The target is the B12-binding domain-containing protein from Desulfobacteraceae, and the sequence shown may be only one domain of it. The binder is a nanobody, a single antibody domain of 119 residues. Both chains are numbered sequentially from their first residue, not by an antibody scheme.

Target sequence: MDILLIQPPVHDFYLTQKRTIPYGLASIAASLEAEGFKTQIMDSLATRKSKPIPWPKDLSYLHAFYGRKDQSPFGLFHSFRHFGYSFQHIGKIARESGAFLIGISSLFTAYSNEALATAEIIKRWHPDCQIVIGGHHPTYFPTEVLLHPAIDFVLRGEAEKSMPALAKALKNNTPINTIPGITYKKKTIVSSFTHQ

Starting design: QVQLVESGGGLVQAGGSLRLSCAASGSIFRISAMGWYRQAPGKQRELVAAITRRGNTIYADSVKGRFTISRDNAKNTVYLQMNSLKPGDTAVYYCNLMHYPGPILTQYWGQGTQVTVSS

Folding the sequences together gives this model.
């Protein structure tokens, strides 16, 4: 597979019913296939599986009120959970894909940590790939997202044109600085292209 | 394996209506999500409307209240009723089928049908 597109899992007390189908990734995949890239979509939310996880630090003060079993009726509204396929399963699919470029959708600011954790596990299982992240959160906070060591590129805005352009530039080892909406690490990305 | 055949496109006056149809071959229609996307020249392909296998619908803001997606599982067909058409609705309209029995999505596209709205 040349390219893998991923909708990340969600960490929350309960899963919202919004955007369970990654319609935006379907459009991007069509544009990539039109340029001759073999593309696959992984929807990490295409399961009813969930499991409890530790509360994040910024919500830890709530744990004293909601996370205590003796103070919650069944923990149904107070269990912080990972919804979707496990990160290990995502890492395995990424490795098995053999994709040189992996795109991660980050549609909601509230779930940006899950997108970054998805990038982390992918780099662990498939260290040779390059990771691009796009969607609502990276469009408004590209510098913050790009500081994460697992992220190679951020695409702001219209990914249907910019994603194929990025894929072609990486395949052909040509400059990326003219790609619309791209944000990348100047020192790392410039060094990579000049040394290759 | 799966073929999607769109019909019902054409030229229509602003304020008019069209009904697009997409017939799906094969056995996975009833267990798949169906959608309509559109692409104007020089623009990105965008979602117009989608309907899940259970009948839940979603619409782009630009078409909400004017367009209606529906499905007939007995005929393996998805429809897009387009009312109050505007020149900005001019595009090639593509049928999409998404089948996802596990984490990997398989999708199929039709060849598209042209919709042209004259002022």
């Amino acid at each position: 597979m040349d390219i893998l597109l991923i909708q990340p899992p969600v960490h929350d007390f309960y899963l919202t019913q919004k955007r369970t189908i990654p319609y935006g990734l379907a459009s991007i995949a069509a544009s990539l296939e039109a340029e001759g890239f073999k593309t696959q979509i992984m929807d990490s939310l295409a399961t009813r599986k969930s499991k409890p996880i530790p509360w994040p630090k910024d919500l830890s003060y709530l744990h004293a009120f909601y996370g205590r079993k003796d103070q919650s009726p069944f923990g149904l509204f107070h269990s912080f959970r990972h919804f979707g396929y496990s990160f290990q399963h995502i890492g395995k699919i990424a490795r098995e894909s053999g994709a040189f470029l992996i795109g991660i959708s980050s549609l909601f600011t509230a779930y940006s940590n899950e997108a970054l954790a998805t990038a982390e596990i992918i780099k662990r299982w498939h260290p040779d790939c390059q990771i691009v992240i796009g969607g609502h959160h990276p469009t408004y906070f590209p510098t913050e997202v790009l500081l994460h060591p697992a992220i190679d590129f951020v695409l702001r805005g219209e990914a249907e044109k910019s994603m194929p352009a990025l894929a072609k530039a990486l395949k052909n080892n040509t400059p990326i600085n003219t790609i619309p909406g791209i944000t990348y690490k100047k020192k790392t990305i410039v060094s990579s292209f000049t040394h290759q | 394996q799966v073929q999607l055949v769109e019909s019902g496109g054409g030229l229509v006056q602003a304020g008019g209506s069209l009904r697009l149809s997409c017939a799906a071959s094969g056995s996975i229609f009833r267990i798949s999500a169906m959608g309509w996307y559109r692409q104007a020249p020089g623009k990105q392909r965008e979602l117009v409307a989608a309907i899940t296998r259970r009948g839940n619908t979603i619409y782009a803001d630009s078409v909400k209240g004017r367009f209606t997606i529906s499905r007939d599982n007995a005929k393996n067909t998805v429809y897009l009723q387009m009312n109050s058409l505007k020149p900005g609705d001019t595009a090639v309209y593509y049928c999409n089928l998404m089948h996802y029995p596990g984490p990997i999505l398989t999708q199929y596209w039709g060849q598209g049908t042209q919709v042209t709205v004259s002022s």

Every structure and every ranking here is computed by a structure prediction model, not measured in an assay, so each effect described is a prediction.

In the modelled complex, the binder's third loop, CDR3, does much of the work. It runs beside a target strand containing Q40, I41, M42 and D43. Binder residues P103 and L105 form backbone-to-backbone hydrogen bonds with D43 and I41. Their side chains also reach the target: P103 rests on M42, Y85 and I93, and L105 on P22, I41 and D43. Between them, I104 covers Q40 and M42. Earlier in the loop, M98 sits over I21 and Y23, and Y100 lies against A46.

A second patch centers on target Y23, at the start of a helix that also carries A26, A30 and E33. Binder residues L47, A50 and I58 gather around Y23, and the side chain of Y37 hydrogen-bonds to its backbone. Q107 does the same to the backbone of A26, while W109 covers A30. At the edge, Q44 leans on E158 and E160, and the backbone of G42 hydrogen-bonds to K161.

**Round 1: P103G and L105F**

Two neighbors in the strand-facing part of CDR3 change together. P103G removes a side chain that touches M42, Y85 and I93. L105F replaces a leucine lying against P22, I41 and D43 with a larger, aromatic residue. Both positions also hydrogen-bond to the strand through their backbones.

The double mutant ranks worse than the starting design, which stays the working design. The model cannot place the altered loop reliably, so no new contacts can be read. Glycine gives up all the nonpolar surface of P103, which may contribute, but the pair does not show which mutation matters more.

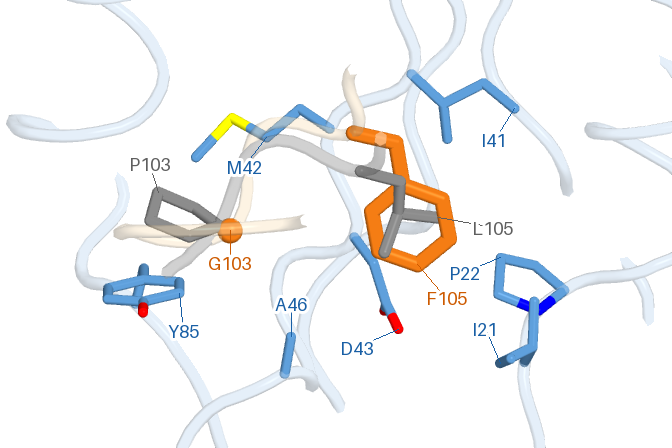
P103G and L105F near target residues I21, P22, I41, M42, D43, A46 and Y85, with old side chains gray, new ones orange and the target blue. Dashes in these pictures mark polar contacts in a single prediction; the text goes by what most predictions agree on, which may be fewer bonds.

**Round 2: T52P and Q107M**

T52, in CDR2, comes only lightly near target I21. Q107, late in CDR3, lies against A26 and hydrogen-bonds to its backbone. T52P and Q107M therefore replace two polar side chains with nonpolar ones, and the second gives up a hydrogen bond.

The pair is predicted to stabilize the complex strongly, and both mutations are carried forward in the new working design. M107 still covers A26, while P52 makes only light contact with I21 and Y23. Nearby, Y37 and R45 now reach A30, and the backbone of R45 hydrogen-bonds to S31; P103 loses its contact with I93. A nonpolar methionine probably suits the alanine-lined helix better than glutamine does, though the benefit cannot be divided between the two mutations.

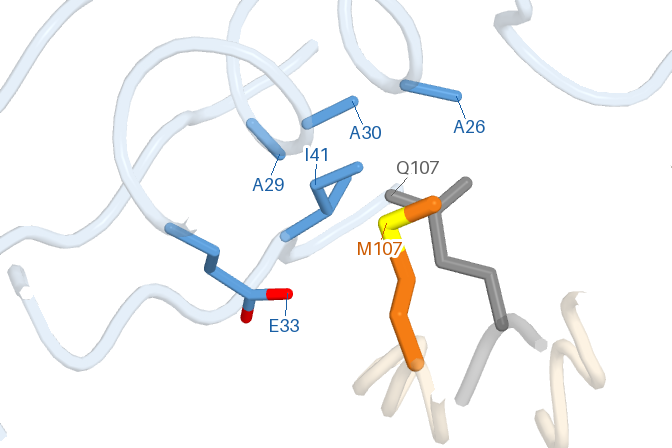
Q107M near target residues A26, A29, A30, E33 and I41.

**Round 3: A33P**

A33, in CDR1, is a small residue near I21 and Y23 that makes little contact with either. A33P offers a larger nonpolar surface at the same spot.

The mutation is predicted to be deleterious, and A33 stays. Yet P33 does settle against I21, and Y100 gains a contact with A46. The contacts alone do not explain the loss; they show only that added contact is no guarantee of a better rank.

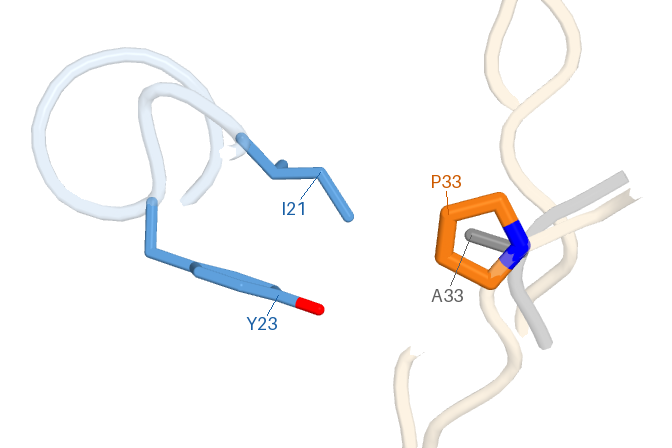
A33P near target residues I21 and Y23.

**Round 4: A33L and I104M**

Position 33 changes again, this time to leucine, together with a second site. I104 lies over Q40, M42 and I93 in the working design, and I104M swaps its branched side chain for a longer, more flexible one.

This combination ranks worse, so neither mutation is kept. Both new residues make good contact on their own account: L33 touches I21 and Y23, and M104 keeps all the old partners of I104 and adds L4. P103 also regains I93. The cost appears among the neighbors, as M98 and Y100 both leave I21 and L105 leaves P22. Larger side chains may be displacing residues that already fit, but the two effects cannot be separated.

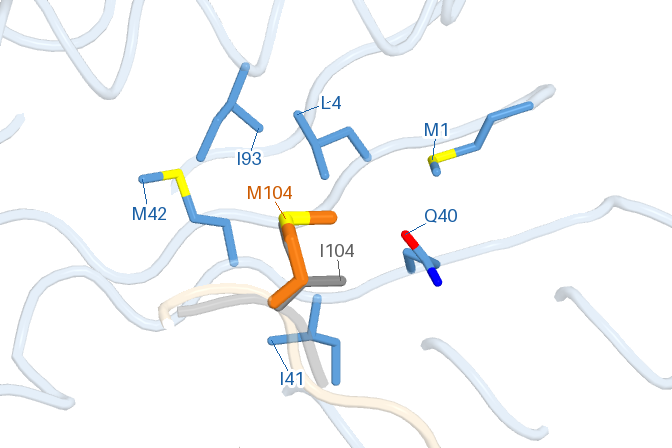
I104M near target residues M1, L4, Q40, I41, M42 and I93.

**Round 5: P103V**

In the working design P103 touches M42 and Y85, and its backbone pairs with D43. P103V keeps the position nonpolar and similar in size, but removes the proline ring.

The complex is predicted to be destabilized, and P103 remains. V103 preserves every one of those contacts and even adds I93. Elsewhere, I104 loses I93 and the backbone of R45 loses its hydrogen bond to S31. These shifts may contribute, but nonpolar character alone is evidently not all that the model favors at 103.

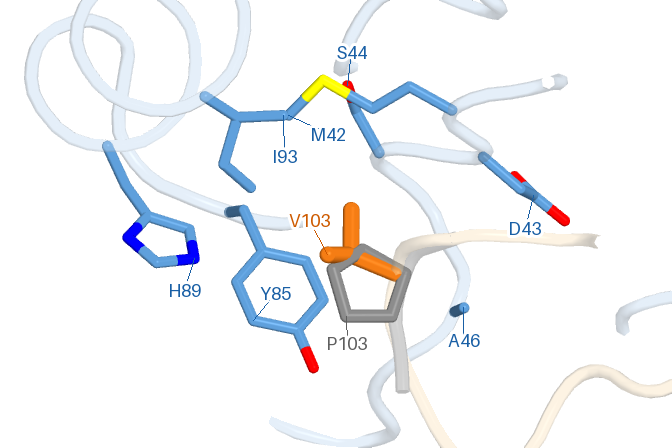
P103V near target residues M42, D43, S44, A46, Y85, H89 and I93.

**Round 6: P103E and T106I**

P103E puts a negative charge where proline meets M42 and Y85. T106I acts three residues along, where the threonine has only slight contact with Q40, and makes that side chain nonpolar.

Together they rank worse, and the working design is unchanged. E103 is busy: it reaches M42, Y85, H89 and I93, hydrogen-bonds to H89, and gains a backbone hydrogen bond to Y85 while keeping the one with D43. I106 has no lasting contact with the target. On the helix side, Y37 trades A30 for a hydrogen bond to the backbone of Y23, and R45 loses its links to S31 and A34. One likely cost is placing a charge beside nonpolar M42 and I93, though T106I may share the blame.

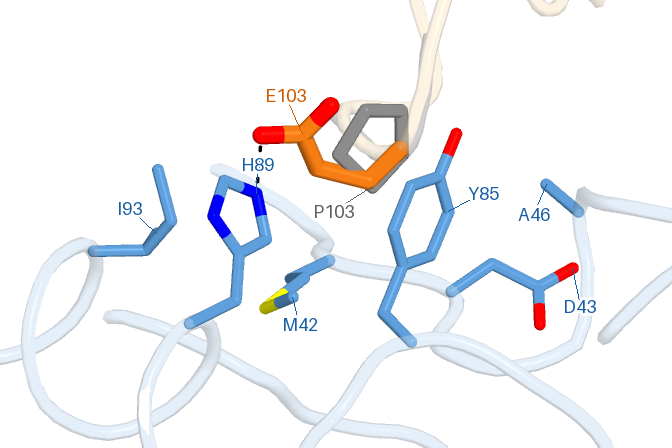
P103E near target residues M42, D43, A46, Y85, H89 and I93.

**Round 7: I104Y**

I104 covers Q40, M42 and I93 with a compact, nonpolar side chain. I104Y asks whether a larger aromatic ring with a hydroxyl group can do the same job.

The answer is predicted to be deleterious, so I104 stays. Y104 touches the same three residues, and Y100 gains contacts with D43 and A46, including a hydrogen bond to D43. Against that, Y37 leaves A30, and R45 loses both S31 and A34. The bulkier, more polar side chain probably fits this nonpolar spot less comfortably, at the expense of contacts elsewhere.

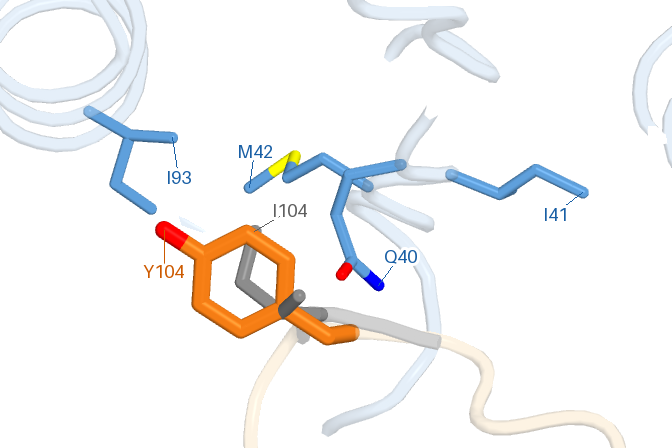
I104Y near target residues Q40, I41, M42 and I93.

**Round 8: Y100F**

Y100 lies against I21 in the working design. Y100F removes a single hydroxyl group and leaves the aromatic ring.

Small as it is, the change ranks far worse, and the tyrosine is retained. F100 still covers I21, P103 gains I93 and W109 gains contact with E33, while L105 loses P22. The likely inference is that the polar hydroxyl matters here, although the working design's model shows no direct hydrogen bond from it to the target.

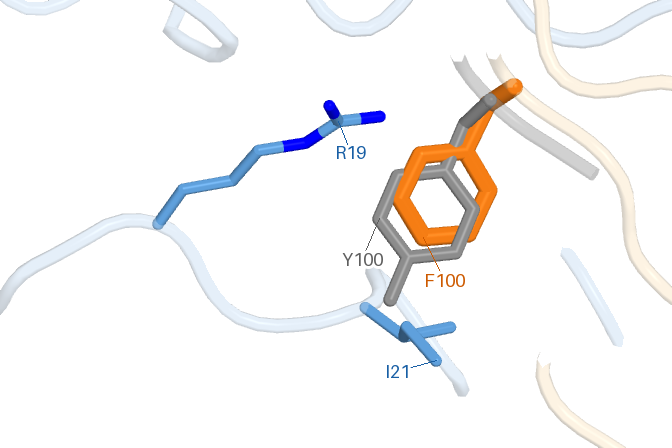
Y100F near target residues R19 and I21.

**Round 9: T106Y**

T106 makes only passing contact with Q40. T106Y supplies a much larger aromatic side chain that might reach further.

It does not help: the mutation is predicted to destabilize the complex, and T106 stays. Y106 has no more than the same slight contact with Q40. Y100 gains D43, with a hydrogen bond, and A46, but leaves I21, and W109 loses its hydrogen bond to E33. The added bulk seems to buy no contact of its own while disturbing its neighbors.

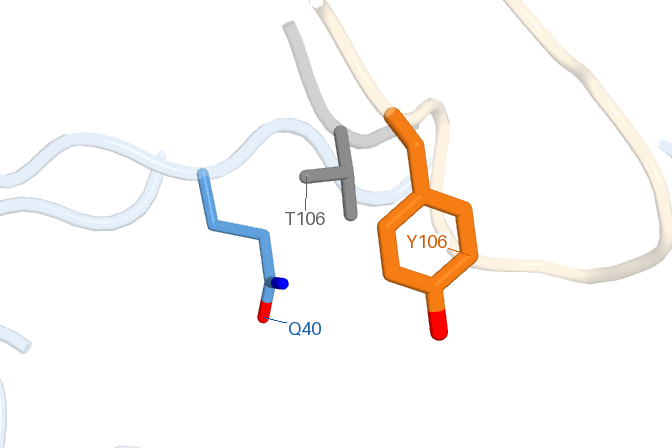
T106Y near target residue Q40.

**Round 10: A50M and M98R**

Two residues near Y23 change at once. A50, in CDR2, rests on Y23, and A50M lengthens it. M98, in CDR3, covers both I21 and Y23, and M98R gives it a positive charge.

The double mutant ranks far worse and is set aside. Its pose is too uncertain for contacts to be read. Putting a charged arginine in place of a nonpolar residue against I21 is a plausible cause, but the added bulk at 50 could also contribute.

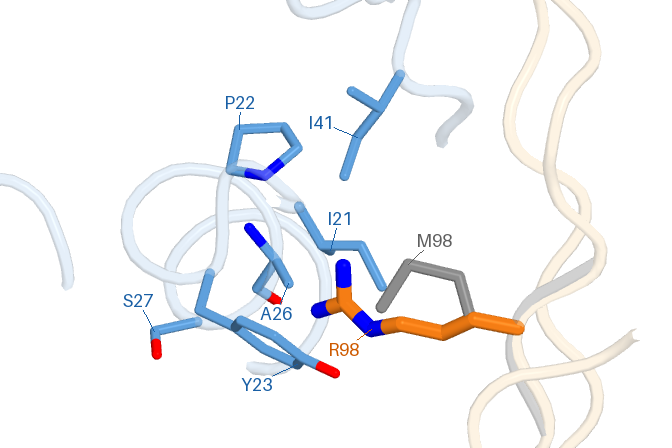
M98R, laid onto the earlier design's pose, near target residues I21, P22, Y23, A26, S27 and I41.

**Round 11: P103S**

P103 again, with its contacts to M42 and Y85 and its backbone pairing with D43. P103S makes the side chain smaller and polar.

The variant ranks worse, and proline is kept. S103 shows the same contacts as P103, backbone hydrogen bond included, so the contact list does not explain the loss. Serine's smaller nonpolar surface may be part of it.

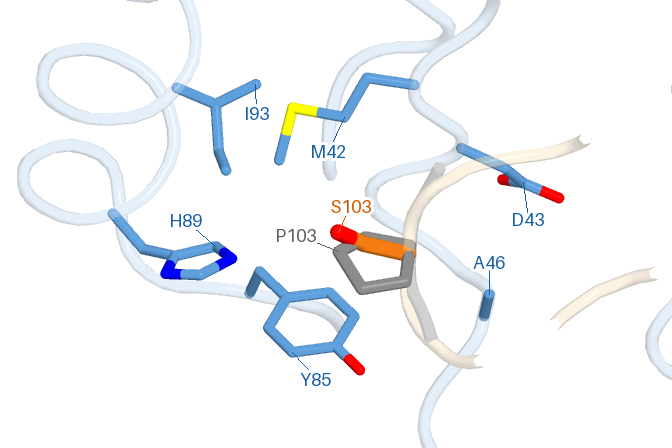
P103S near target residues M42, D43, A46, Y85, H89 and I93.

**Round 12: M107F**

M107, carried forward from round 2, lies against A26 on the target helix. M107F stays nonpolar but exchanges a slender, flexible chain for a broad aromatic ring.

A large destabilization is predicted, and M107 remains. No dependable placement of the variant emerges, so its contacts are unknown. The ring may simply be too bulky for this site beside the helix.

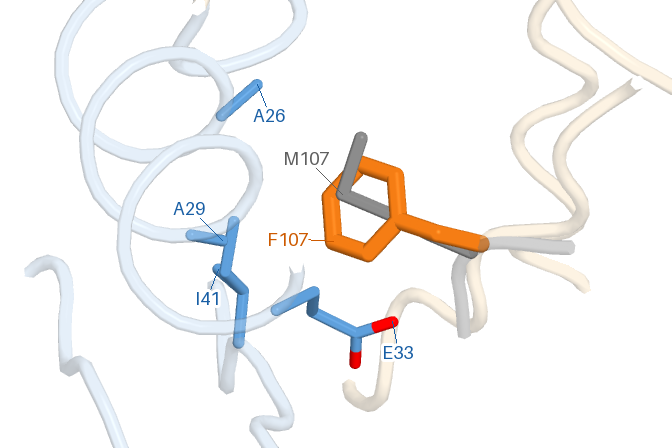
M107F near target residues A26, A29, E33 and I41.

**Round 13: P103N**

P103N tests a polar, uncharged amide in place of the proline that faces M42 and Y85 and pairs with D43.

This ranks far worse, leaving P103 in place. The model gives no reliable position for N103. A polar amide is a poor match for nonpolar M42, which may account for some of the loss.

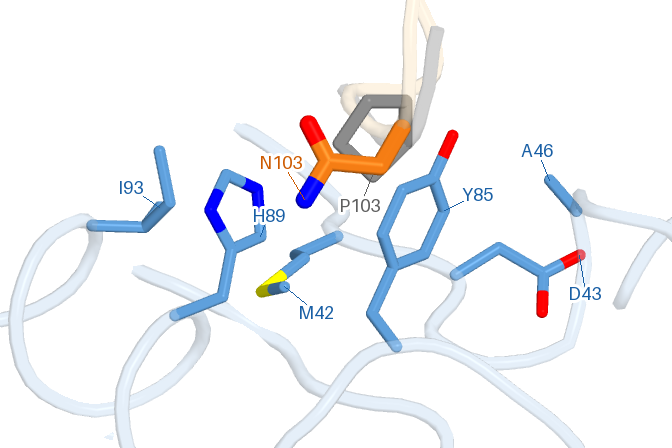
P103N near target residues M42, D43, A46, Y85, H89 and I93.

**Round 14: P103W and L105Q**

P103W brings the largest natural side chain to M42 and Y85. L105Q replaces the leucine touching P22, I41 and D43 with a polar residue; its backbone pairs with I41.

The combination is predicted to be strongly deleterious, and neither mutation is retained. The loop again cannot be placed with confidence. Excess bulk at 103 and lost nonpolar character at 105 are both reasonable suspects, and nothing here separates them.

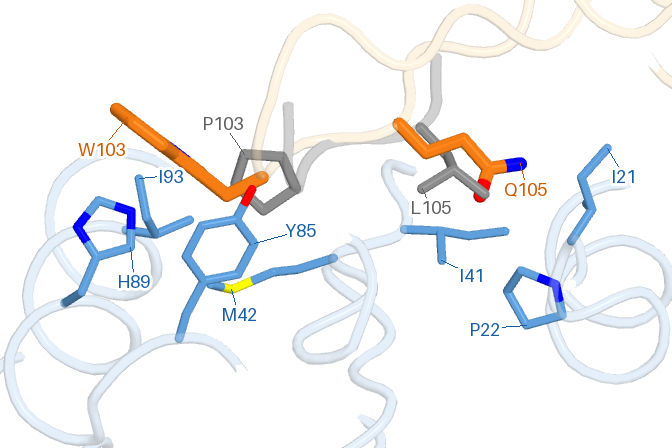
P103W and L105Q near target residues I21, P22, I41, M42, Y85, H89 and I93.

**Round 15: A50W**

A50 is a small residue seated on Y23. A50W tests a very large aromatic side chain there, with no other change.

The complex is predicted to be strongly destabilized, so alanine stays. W50 contacts I21 instead of Y23, M98 also loses Y23, and the backbone of R45 loses its hydrogen bond to S31. The likely reason is size: tryptophan seems too large for the space that alanine occupies.

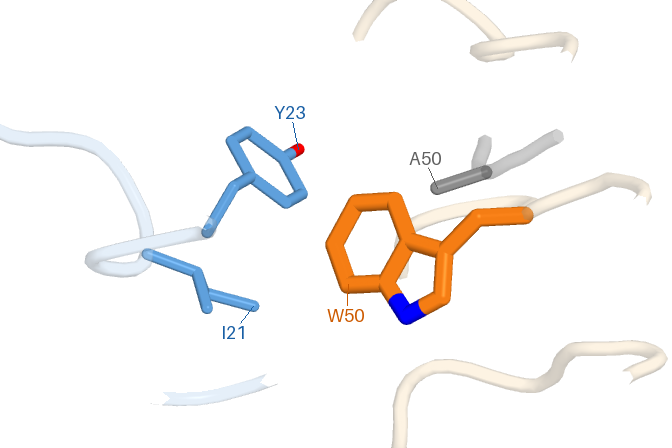
A50W near target residues I21 and Y23.

**Round 16: P101D**

P101 sits in CDR3 beside Y100 but has no lasting contact with the target. P101D replaces it with a negatively charged residue.

The mutation ranks far better, and P101D joins T52P and Q107M in the working design. D101 itself still makes no lasting contact. Its neighbors change instead: Y100 now touches D43 and hydrogen-bonds to it, and M98 adds A26. The effect is probably indirect, through the loop. The new Y100 bond cannot be the whole explanation, since I104Y and T106Y gained it too and ranked worse.

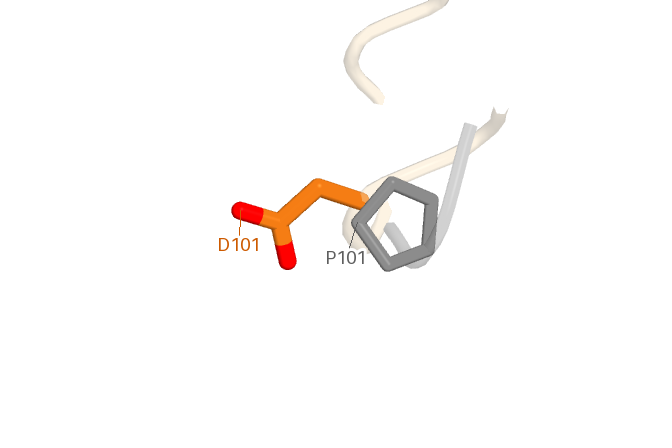
P101D, with no target residue close enough to be drawn.

**Round 17: G102L and I104H**

G102 passes lightly by R19, A46 and Y85, and G102L gives it a sizeable nonpolar side chain. I104H replaces the isoleucine over Q40, M42 and I93 with a polar ring.

The pair ranks far worse, and the working design stands. L102 does rest on A46, and H104 keeps its predecessor's three partners while adding a hydrogen bond to Q40. P103 gains I93, but Q44 loses its hydrogen bond to S31. Polar histidine may suit M42 and I93 less well than isoleucine, though the crowding introduced by L102 could matter as much.

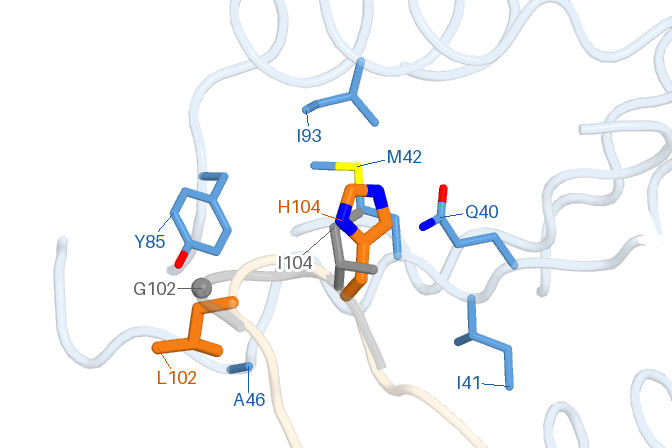
I104H and G102L near target residues Q40, I41, M42, A46, Y85 and I93.

**The final design**

The best design overall is the starting nanobody with T52P, P101D and Q107M. It ranks far better than the start, and its modelled interface is a confident one.

Final design: QVQLVESGGGLVQAGGSLRLSCAASGSIFRISAMGWYRQAPGKQRELVAAIPRRGNTIYADSVKGRFTISRDNAKNTVYLQMNSLKPGDTAVYYCNLMHYDGPILTMYWGQGTQVTVSS

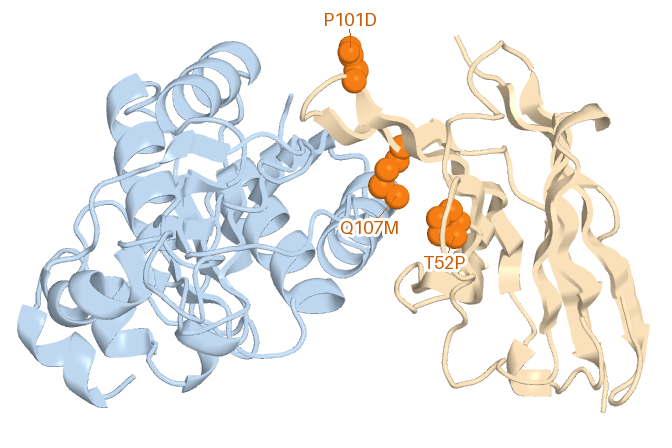
The whole final complex, with the target pale blue, the binder pale orange and the side chains that differ from the start shown as orange spheres.

**What this target wants from a binder**

The predictions favor a CDR3 that lies along the target strand from Q40 to D43, with backbone hydrogen bonds from positions 103 and 105 to D43 and I41. Proline is the best residue found at 103: glycine, valine, glutamate, serine, asparagine and tryptophan all rank worse, though three of these came with a second mutation. Since valine and serine keep proline's contacts, its rigid ring may help by holding the loop in shape. At 104, isoleucine is preferred over M42 and I93. Tyrosine alone ranks worse, as do the pairs containing methionine or histidine. Leucine at 105 is worth keeping, but its replacements were tried only alongside changes at 103.

Around Y23 and A26, the favored side chains are nonpolar and sized to fit. Position 50 calls for something small, since tryptophan alone is strongly disfavored. Position 107 appears to suit methionine, although its gain over glutamine came together with T52P; phenylalanine is clearly too much of a change. M98 is best left nonpolar, a cautious lesson because arginine was tested only with A50M. Enlarging A33 brings no predicted benefit, alone as proline or paired as leucine.

Y100 should keep both its ring and its hydroxyl, and in the final model it hydrogen-bonds to D43. Aspartate at 101 is strongly favored without touching the target, a reminder that a loop residue can matter through its neighbors. Bulk at 106 earns little contact and is best avoided.

The broadest lesson is that counting contacts is not enough. Several variants gain contacts and still rank worse, so the predictions favor side chains that fit their site while leaving the surrounding interface undisturbed.